User: The target is a Ty3 transposon capsid-like protein domain-containing protein from Phytophthora.

Target sequence: MLTNAQLRAEIDRLNQAMAERTRAPTNLPKFTGKRGEDVREWLFQIENACRINGIQIEDASARLPGIAGSAMEKPASGWFLHWSSTTRSEEHTWGIFREHVLQHFEASNYQAVLREKLQRLK

Starting minibinder: SSEREQLEEELRLIARLAKYHERMSKADLAAARKAGSSKGTIESTESLVKAFGGMFRRAKELLQ

Predicted complex (target, then binder):
Amino acid sequence: MLTNAQLRAEIDRLNQAMAERTRAPTNLPKFTGKRGEDVREWLFQIENACRINGIQIEDASARLPGIAGSAMEKPASGWFLHWSSTTRSEEHTWGIFREHVLQHFEASNYQAVLREKLQRLK
Amino acid sequence: SSEREQLEEELRLIARLAKYHERMSKADLAAARKAGSSKGTIESTESLVKAFGGMFRRAKELLQ
């Protein structure tokens, strides 16, 4: 049975290997989908990191959803895995991913911000 | 043990992403074969399928 330190080392090795094989930029900005995170800003930063590394940003790109998905953490990573399993493979494109990410995370955050403002009107 | 559970959750995510990339690489390989792509393109795509499959299996092993 591996220790926690040994598991961490194995996890780091697997993450590095995955990044190398996807040709994804390292140190992509992370997104959890928790309150206060700006999903539009995150998408902008993902695109910038890709551009800096010579990856062209096209709505038809089949690889960009996977690159962005690798930077999603819990609970947003759960959304990505559900989306990827329920969305037809020919629809796994950057344009469709962006639209669905915005629909899910931006609407959620907007409602939370609105509730906060209403509470402050007392 | 809370740290252990965090590590296991990270491994589950790795396994799911590796399987996803393996599936996409298999689709790329099928498309490349149909298109008559170069031997180098087909071989590099085959290498990706094998690499992601290996990452999936390793992550599952570590979760046992």

All structures and binding changes here are predictions, not measurements.

Round 1 mutates the binder with E9->V/E10->N. These glutamates form salt bridges with target K74 and R8, respectively. What happens?

Advisor: The pair is predicted to be neutral, so the starting design remains the baseline. Both bridges vanish, but binder E3 pairs with target R8, perhaps compensating.

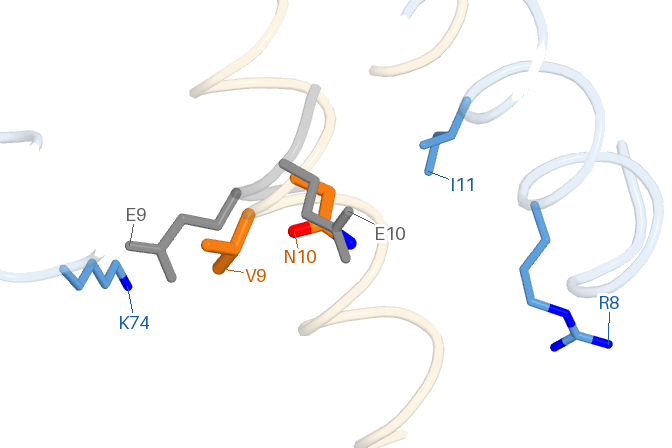
E9->V/E10->N near target R8, I11 and K74, with old side chains gray, new ones orange and target residues blue. Here and below, any dashes link polar atoms that lie close in one sampled model; the description keeps to bonds found in a majority of the models.

User: Round 2 is R4->N/E10->W. Binder R4 hydrogen-bonds to target L2 and N4, while E10 pairs with target R8.

Advisor: The modelled interface deteriorates, and the baseline stays. Those bonds disappear, and tryptophan resting against target I11 apparently cannot make up for them.

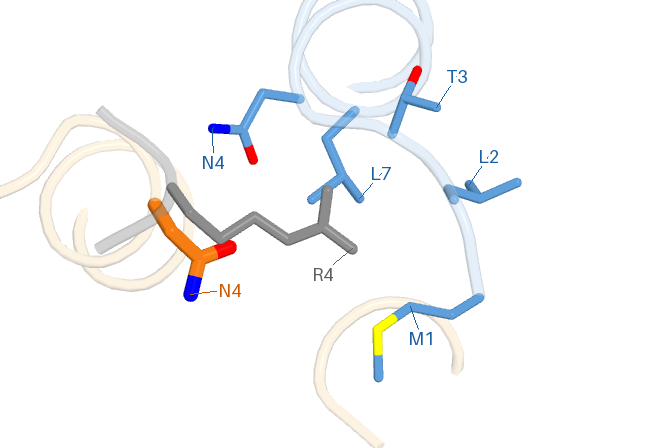
R4->N beside target L2, N4 and L7.

User: What about round 3, E8->K/L17->Q? E8 has no lasting contact; L17 touches target M18, S70 and F80.

Advisor: Predicted binding hardly changes, so neither is kept. Glutamine retains contact with target M18, which may suffice.

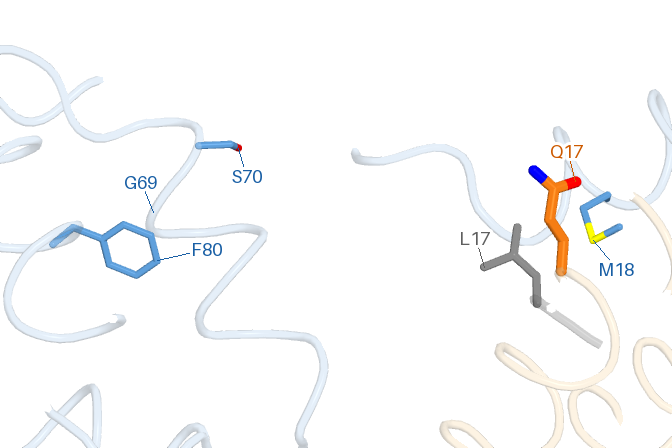
L17->Q among target M18, S70 and F80.

User: Round 4 tries R16->V/R23->H. R16 lies against target L81, and R23 grazes target S84.

Advisor: The prediction is neutral, leaving the baseline alone. Valine only brushes the target and histidine makes no stable contact, but gains elsewhere may offset this.

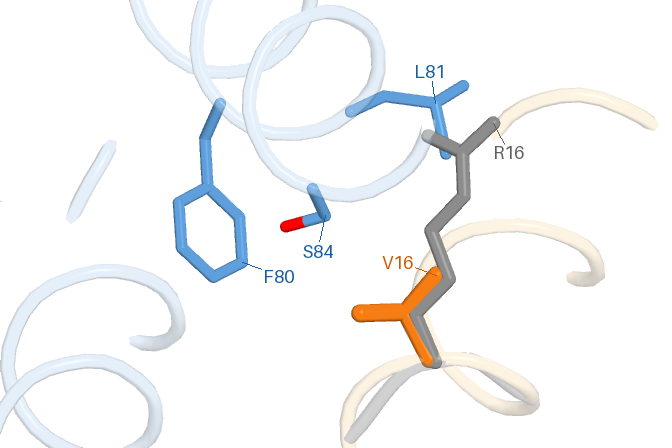
R16->V near target F80, L81 and S84, with the old binder overlaid on the new pose.

User: In round 5, L11->H/L48->A replaces leucines touching target I11 and R21, respectively.

Advisor: This is predicted to be deleterious and is dropped. Histidine puts a polar ring against nonpolar target L7 and I11, while alanine scarcely reaches target R21; either could be responsible.

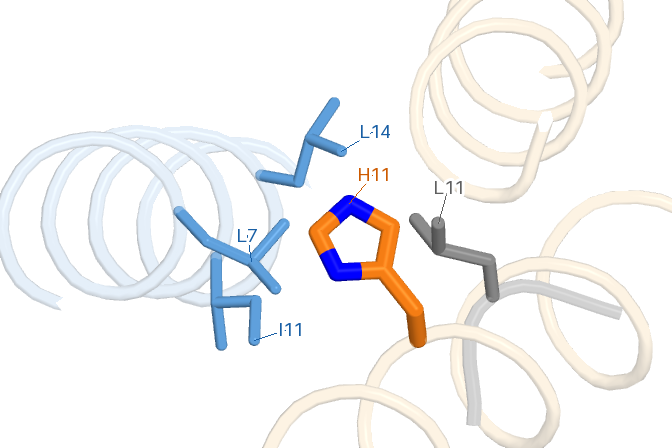
L11->H beside target L7, I11 and L14.

User: Round 6 is R16->F/H21->F. R16 meets target L81; H21 meets target M18, T22 and G66.

Advisor: The modelled interface improves, making this the baseline. F16 covers target F80, L81 and S84, and F21 adds target R63 to histidine's contacts. Nonpolar rings probably suit these partly hydrophobic patches, though neither mutation can be credited alone.

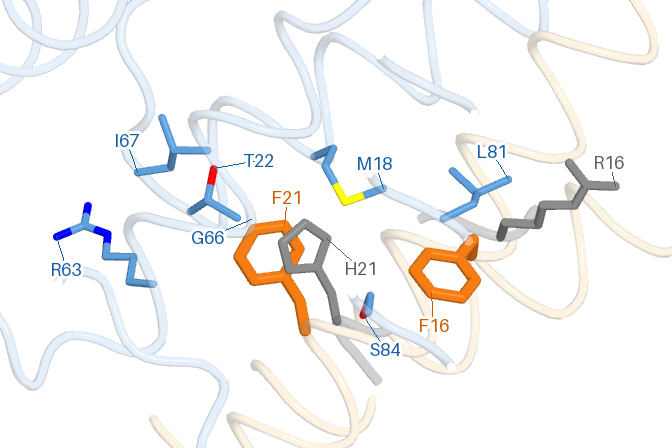
R16->F/H21->F with target M18, T22, R63, G66, L81 and S84.

User: And round 7, E43->D/S47->D, on the second helix? E43 has no regular partner; S47 hydrogen-bonds to target R21.

Advisor: Predicted to be beneficial, both carry forward. D47 loses that bond and only skims target R21, so the contacts don't explain the gain.

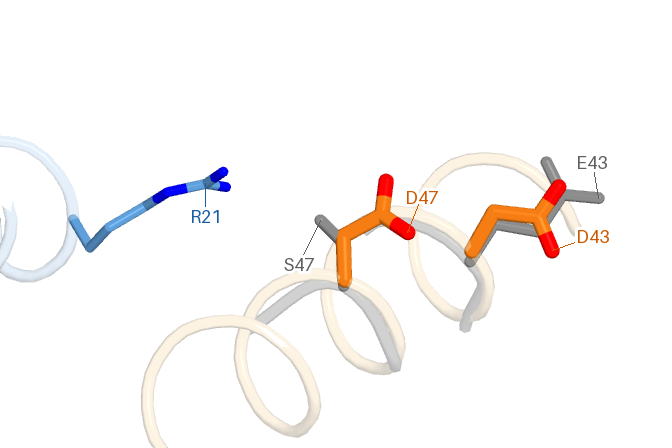
E43->D/S47->D with target R21.

User: Round 8 brings L13->V/R58->M. L13 touches target L81; R58 forms a salt bridge with target E10 and touches target L14.

Advisor: The modelled interface deteriorates sharply, so both are discarded. Valine nearly loses target L81, and methionine keeps target L14 without the bridge. Valine's shorter reach and lower helix propensity may matter.

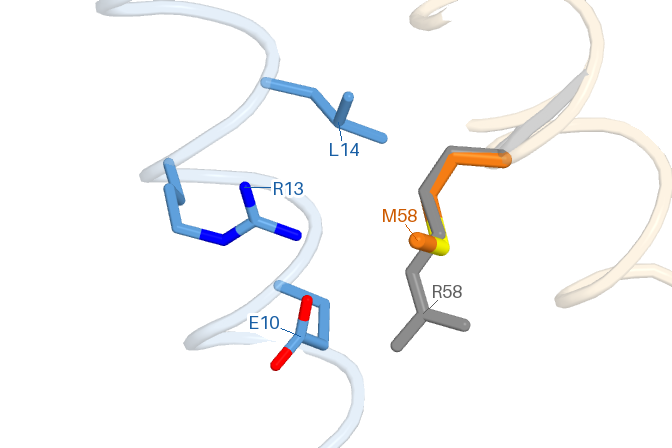
R58->M near target E10, R13 and L14.

User: Round 9 is A18->V/A27->K. A18 just reaches target M18, and A27 has no consistent contact.

Advisor: Together they are predicted to be beneficial and join the baseline. V18 settles against target M18, plausibly filling a gap, and K27 hydrogen-bonds to the backbone of target S89. Either or both may help.

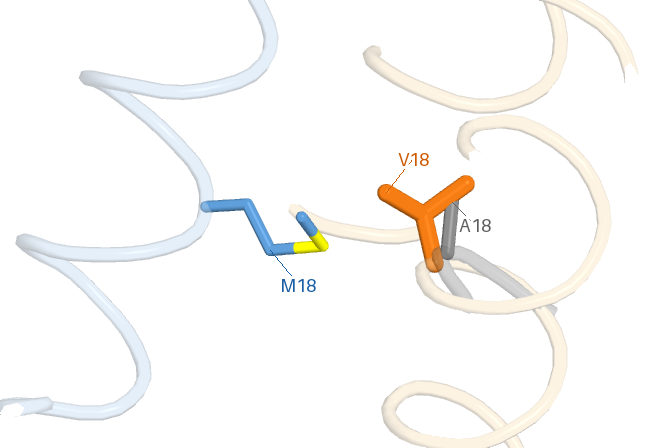
A18->V beside target M18.

User: How does round 10, F16->R/Y20->H, fare? F16 covers target F80, L81 and S84; Y20 bonds to target A62's backbone and touches target G66 and H92.

Advisor: It is predicted to be strongly deleterious, and the baseline holds. The backbone bond survives, but arginine loses target F80 and histidine loses target G66, suggesting that broad aromatic packing matters here.

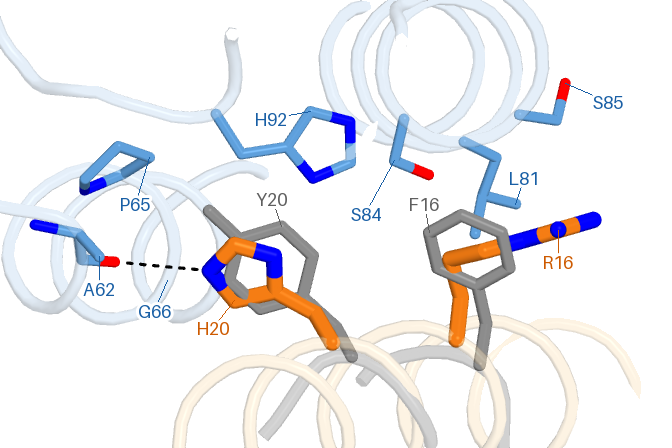
F16->R/Y20->H with target A62, G66, L81, S84 and H92.

User: Round 11 tries L7->I/I14->L. Binder L7 touches target N4, L7, R8 and I11; binder I14 touches target I11, L14 and N15.

Advisor: The modelled interface holds steady, and neither is adopted. Position 7 loses target I11 while position 14 gains target M18, seemingly an even hydrophobic trade.

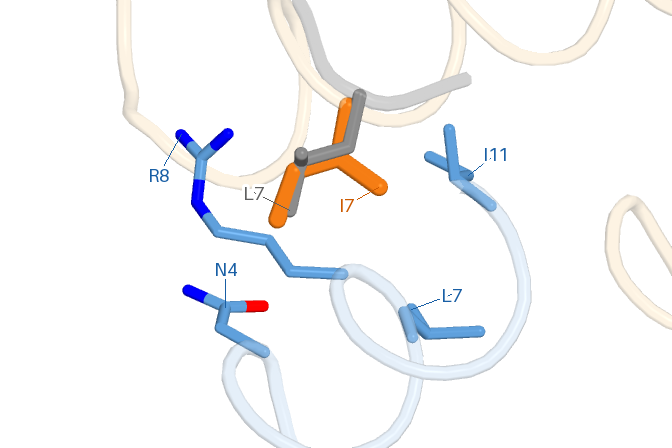
L7->I among target N4, L7, R8 and I11.

User: Round 12 is L11->E/Y20->V. L11 rests on target I11, and Y20 engages target A62, G66 and H92.

Advisor: The pair is predicted to be highly deleterious and is rejected. No reliable bound arrangement emerges, so new contacts are unknown. A charge beside a hydrophobic surface and the missing ring are both plausible causes.

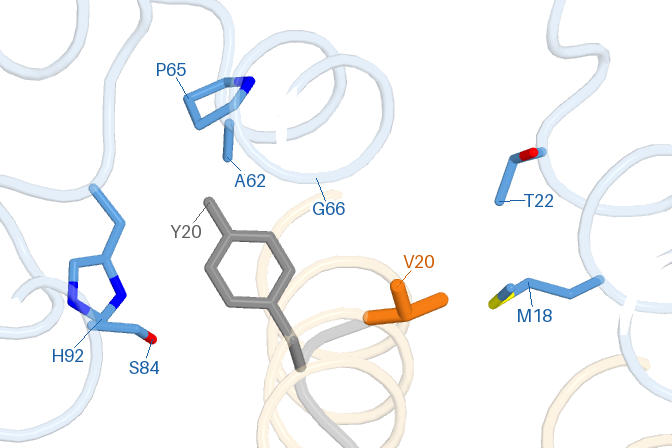
Y20->V overlaid on the earlier pose, near target A62, G66 and H92.

User: What of round 13, R4->Q/D47->S? R4 bonds to target L2 and N4; D47 skims target R21.

Advisor: The predicted effect is neutral, so the baseline stands. Glutamine merely brushes target N4, while serine regains its bond to target R21. The effects may cancel, or both may be small.

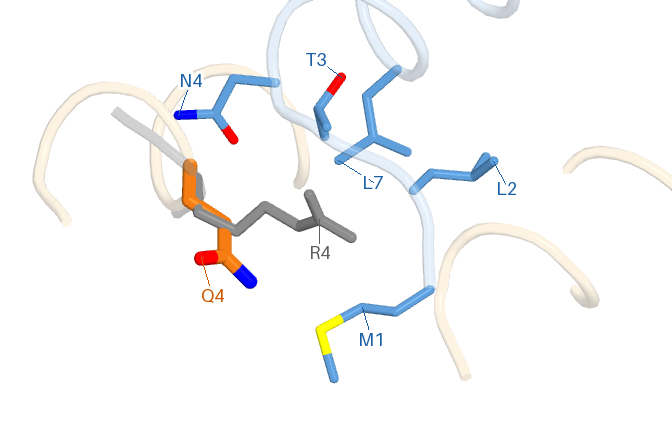
R4->Q beside target L2, N4 and L7.

User: Round 14 makes E10->R/M24->K. Binder E10 pairs with target R8, and M24 lies against target A62 and R63.

Advisor: The modelled interface deteriorates greatly; neither stays. Arginine touches target I11, lysine keeps methionine's partners, and binder E3 takes over target R8. Positive charges near target R8 and R63 may cause repulsion.

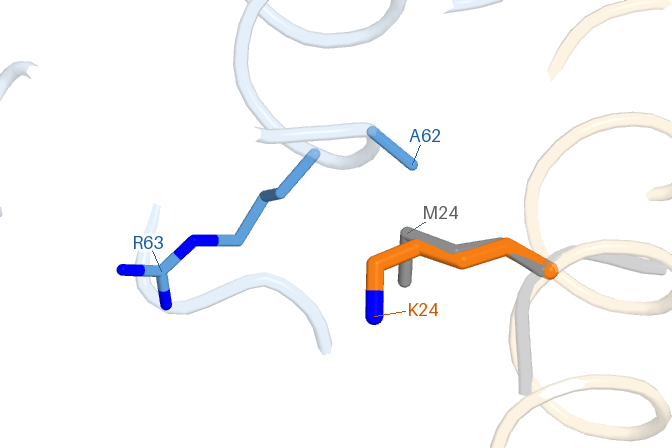
M24->K beside target A62 and R63.

User: Round 15 is L13->E/L17->K. L13 touches target L81; L17 touches target M18, S70 and F80.

Advisor: Predicted to be severely deleterious, the pair is dropped. Glutamate hydrogen-bonds to target K74 and S77, and lysine to the backbone of target S70 and M72, but they abandon target L81 and F80. The bonds probably cannot repay lost hydrophobic packing and the cost of stripping water from charges.

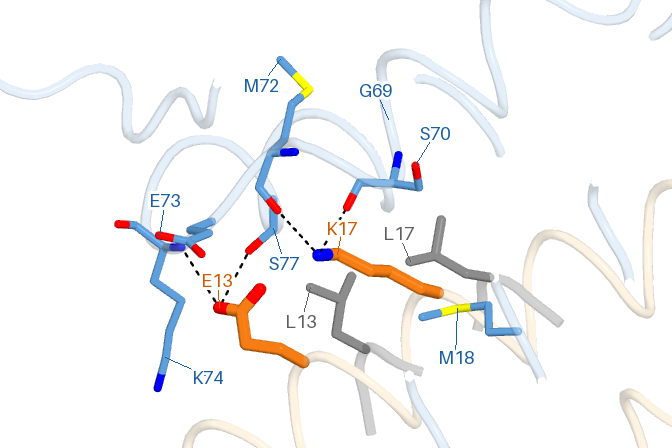
L13->E/L17->K with target M18, S70, M72, K74 and S77.

User: And round 16, R4->S/R58->M? R4 bonds to target L2 and N4, and R58 pairs with target E10.

Advisor: Modelled binding is about the same, and the baseline remains. Serine still bonds to target N4; methionine touches target L14 without the bridge. This points toward L13->V as round 8's problem, although the backgrounds differ.

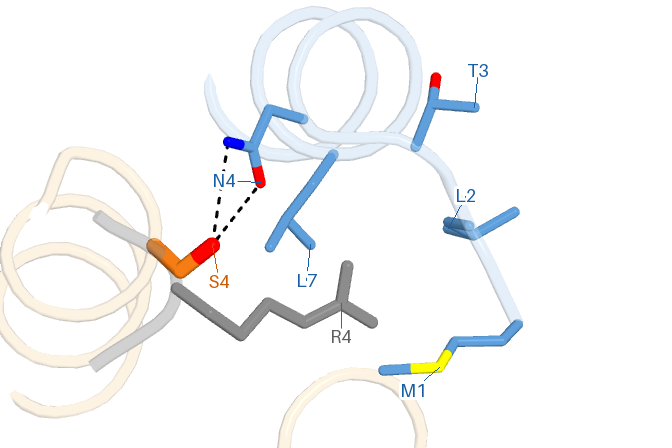
R4->S near target L2, N4 and L7.

User: Round 17 is F16->Y/F52->Y. F16 covers target F80, L81 and S84; F52 touches target R21 and T22.

Advisor: The modelled interface deteriorates markedly, so neither is retained. Y16 keeps only target L81, Y52 bonds to the backbone of target R21 and T22, and binder E9 loses its salt bridge. The added hydroxyls may disturb close packing.

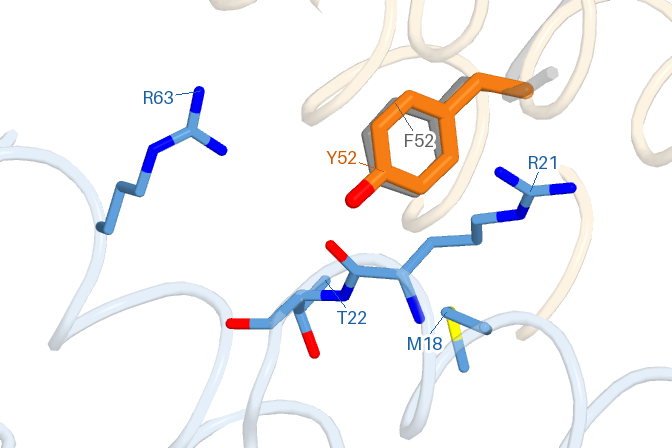
F52->Y among target M18, R21, T22 and R63.

User: Which design is best overall, and what does this target want?

Advisor: The round 9 design, carrying R16->F/A18->V/H21->F/A27->K/E43->D/S47->D, is predicted to bind far better than the start, with a confidently modelled interface.

Final sequence: SSEREQLEEELRLIAFLVKYFERMSKKDLAAARKAGSSKGTIDSTEDLVKAFGGMFRRAKELLQ

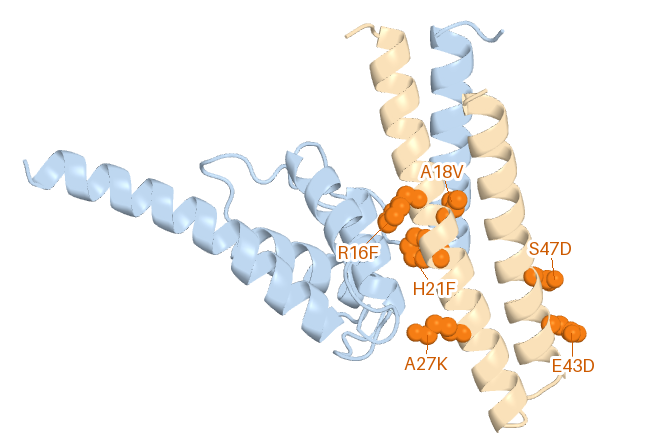
The final complex, with the target pale blue, the binder pale orange and mutated side chains as orange spheres.

The predictions favor a largely hydrophobic face on the binder's first helix. Aliphatic residues at 7, 11, 14 and 18 follow the target helix from L7 to M18, and leucines at binder 13 and 17 meet target L81 and F80. The favored design has phenylalanines at 16 and 21, tyrosine at 20 and methionine at 24, with K27 reaching a target loop. On its second helix, L48, F52 and M55 supply nonpolar bulk around target R21.

Binder positions 4, 9 and 58 appear more forgiving. The predictions disfavor pairs that put charges at binder 11, 13 or 17, make 10 and 24 positive, shrink 13 or 20, or add hydroxyls at 16 and 52. Since mutations come in pairs, these individual preferences remain inferences, but trading hydrophobic packing for extra hydrogen bonds looks best avoided.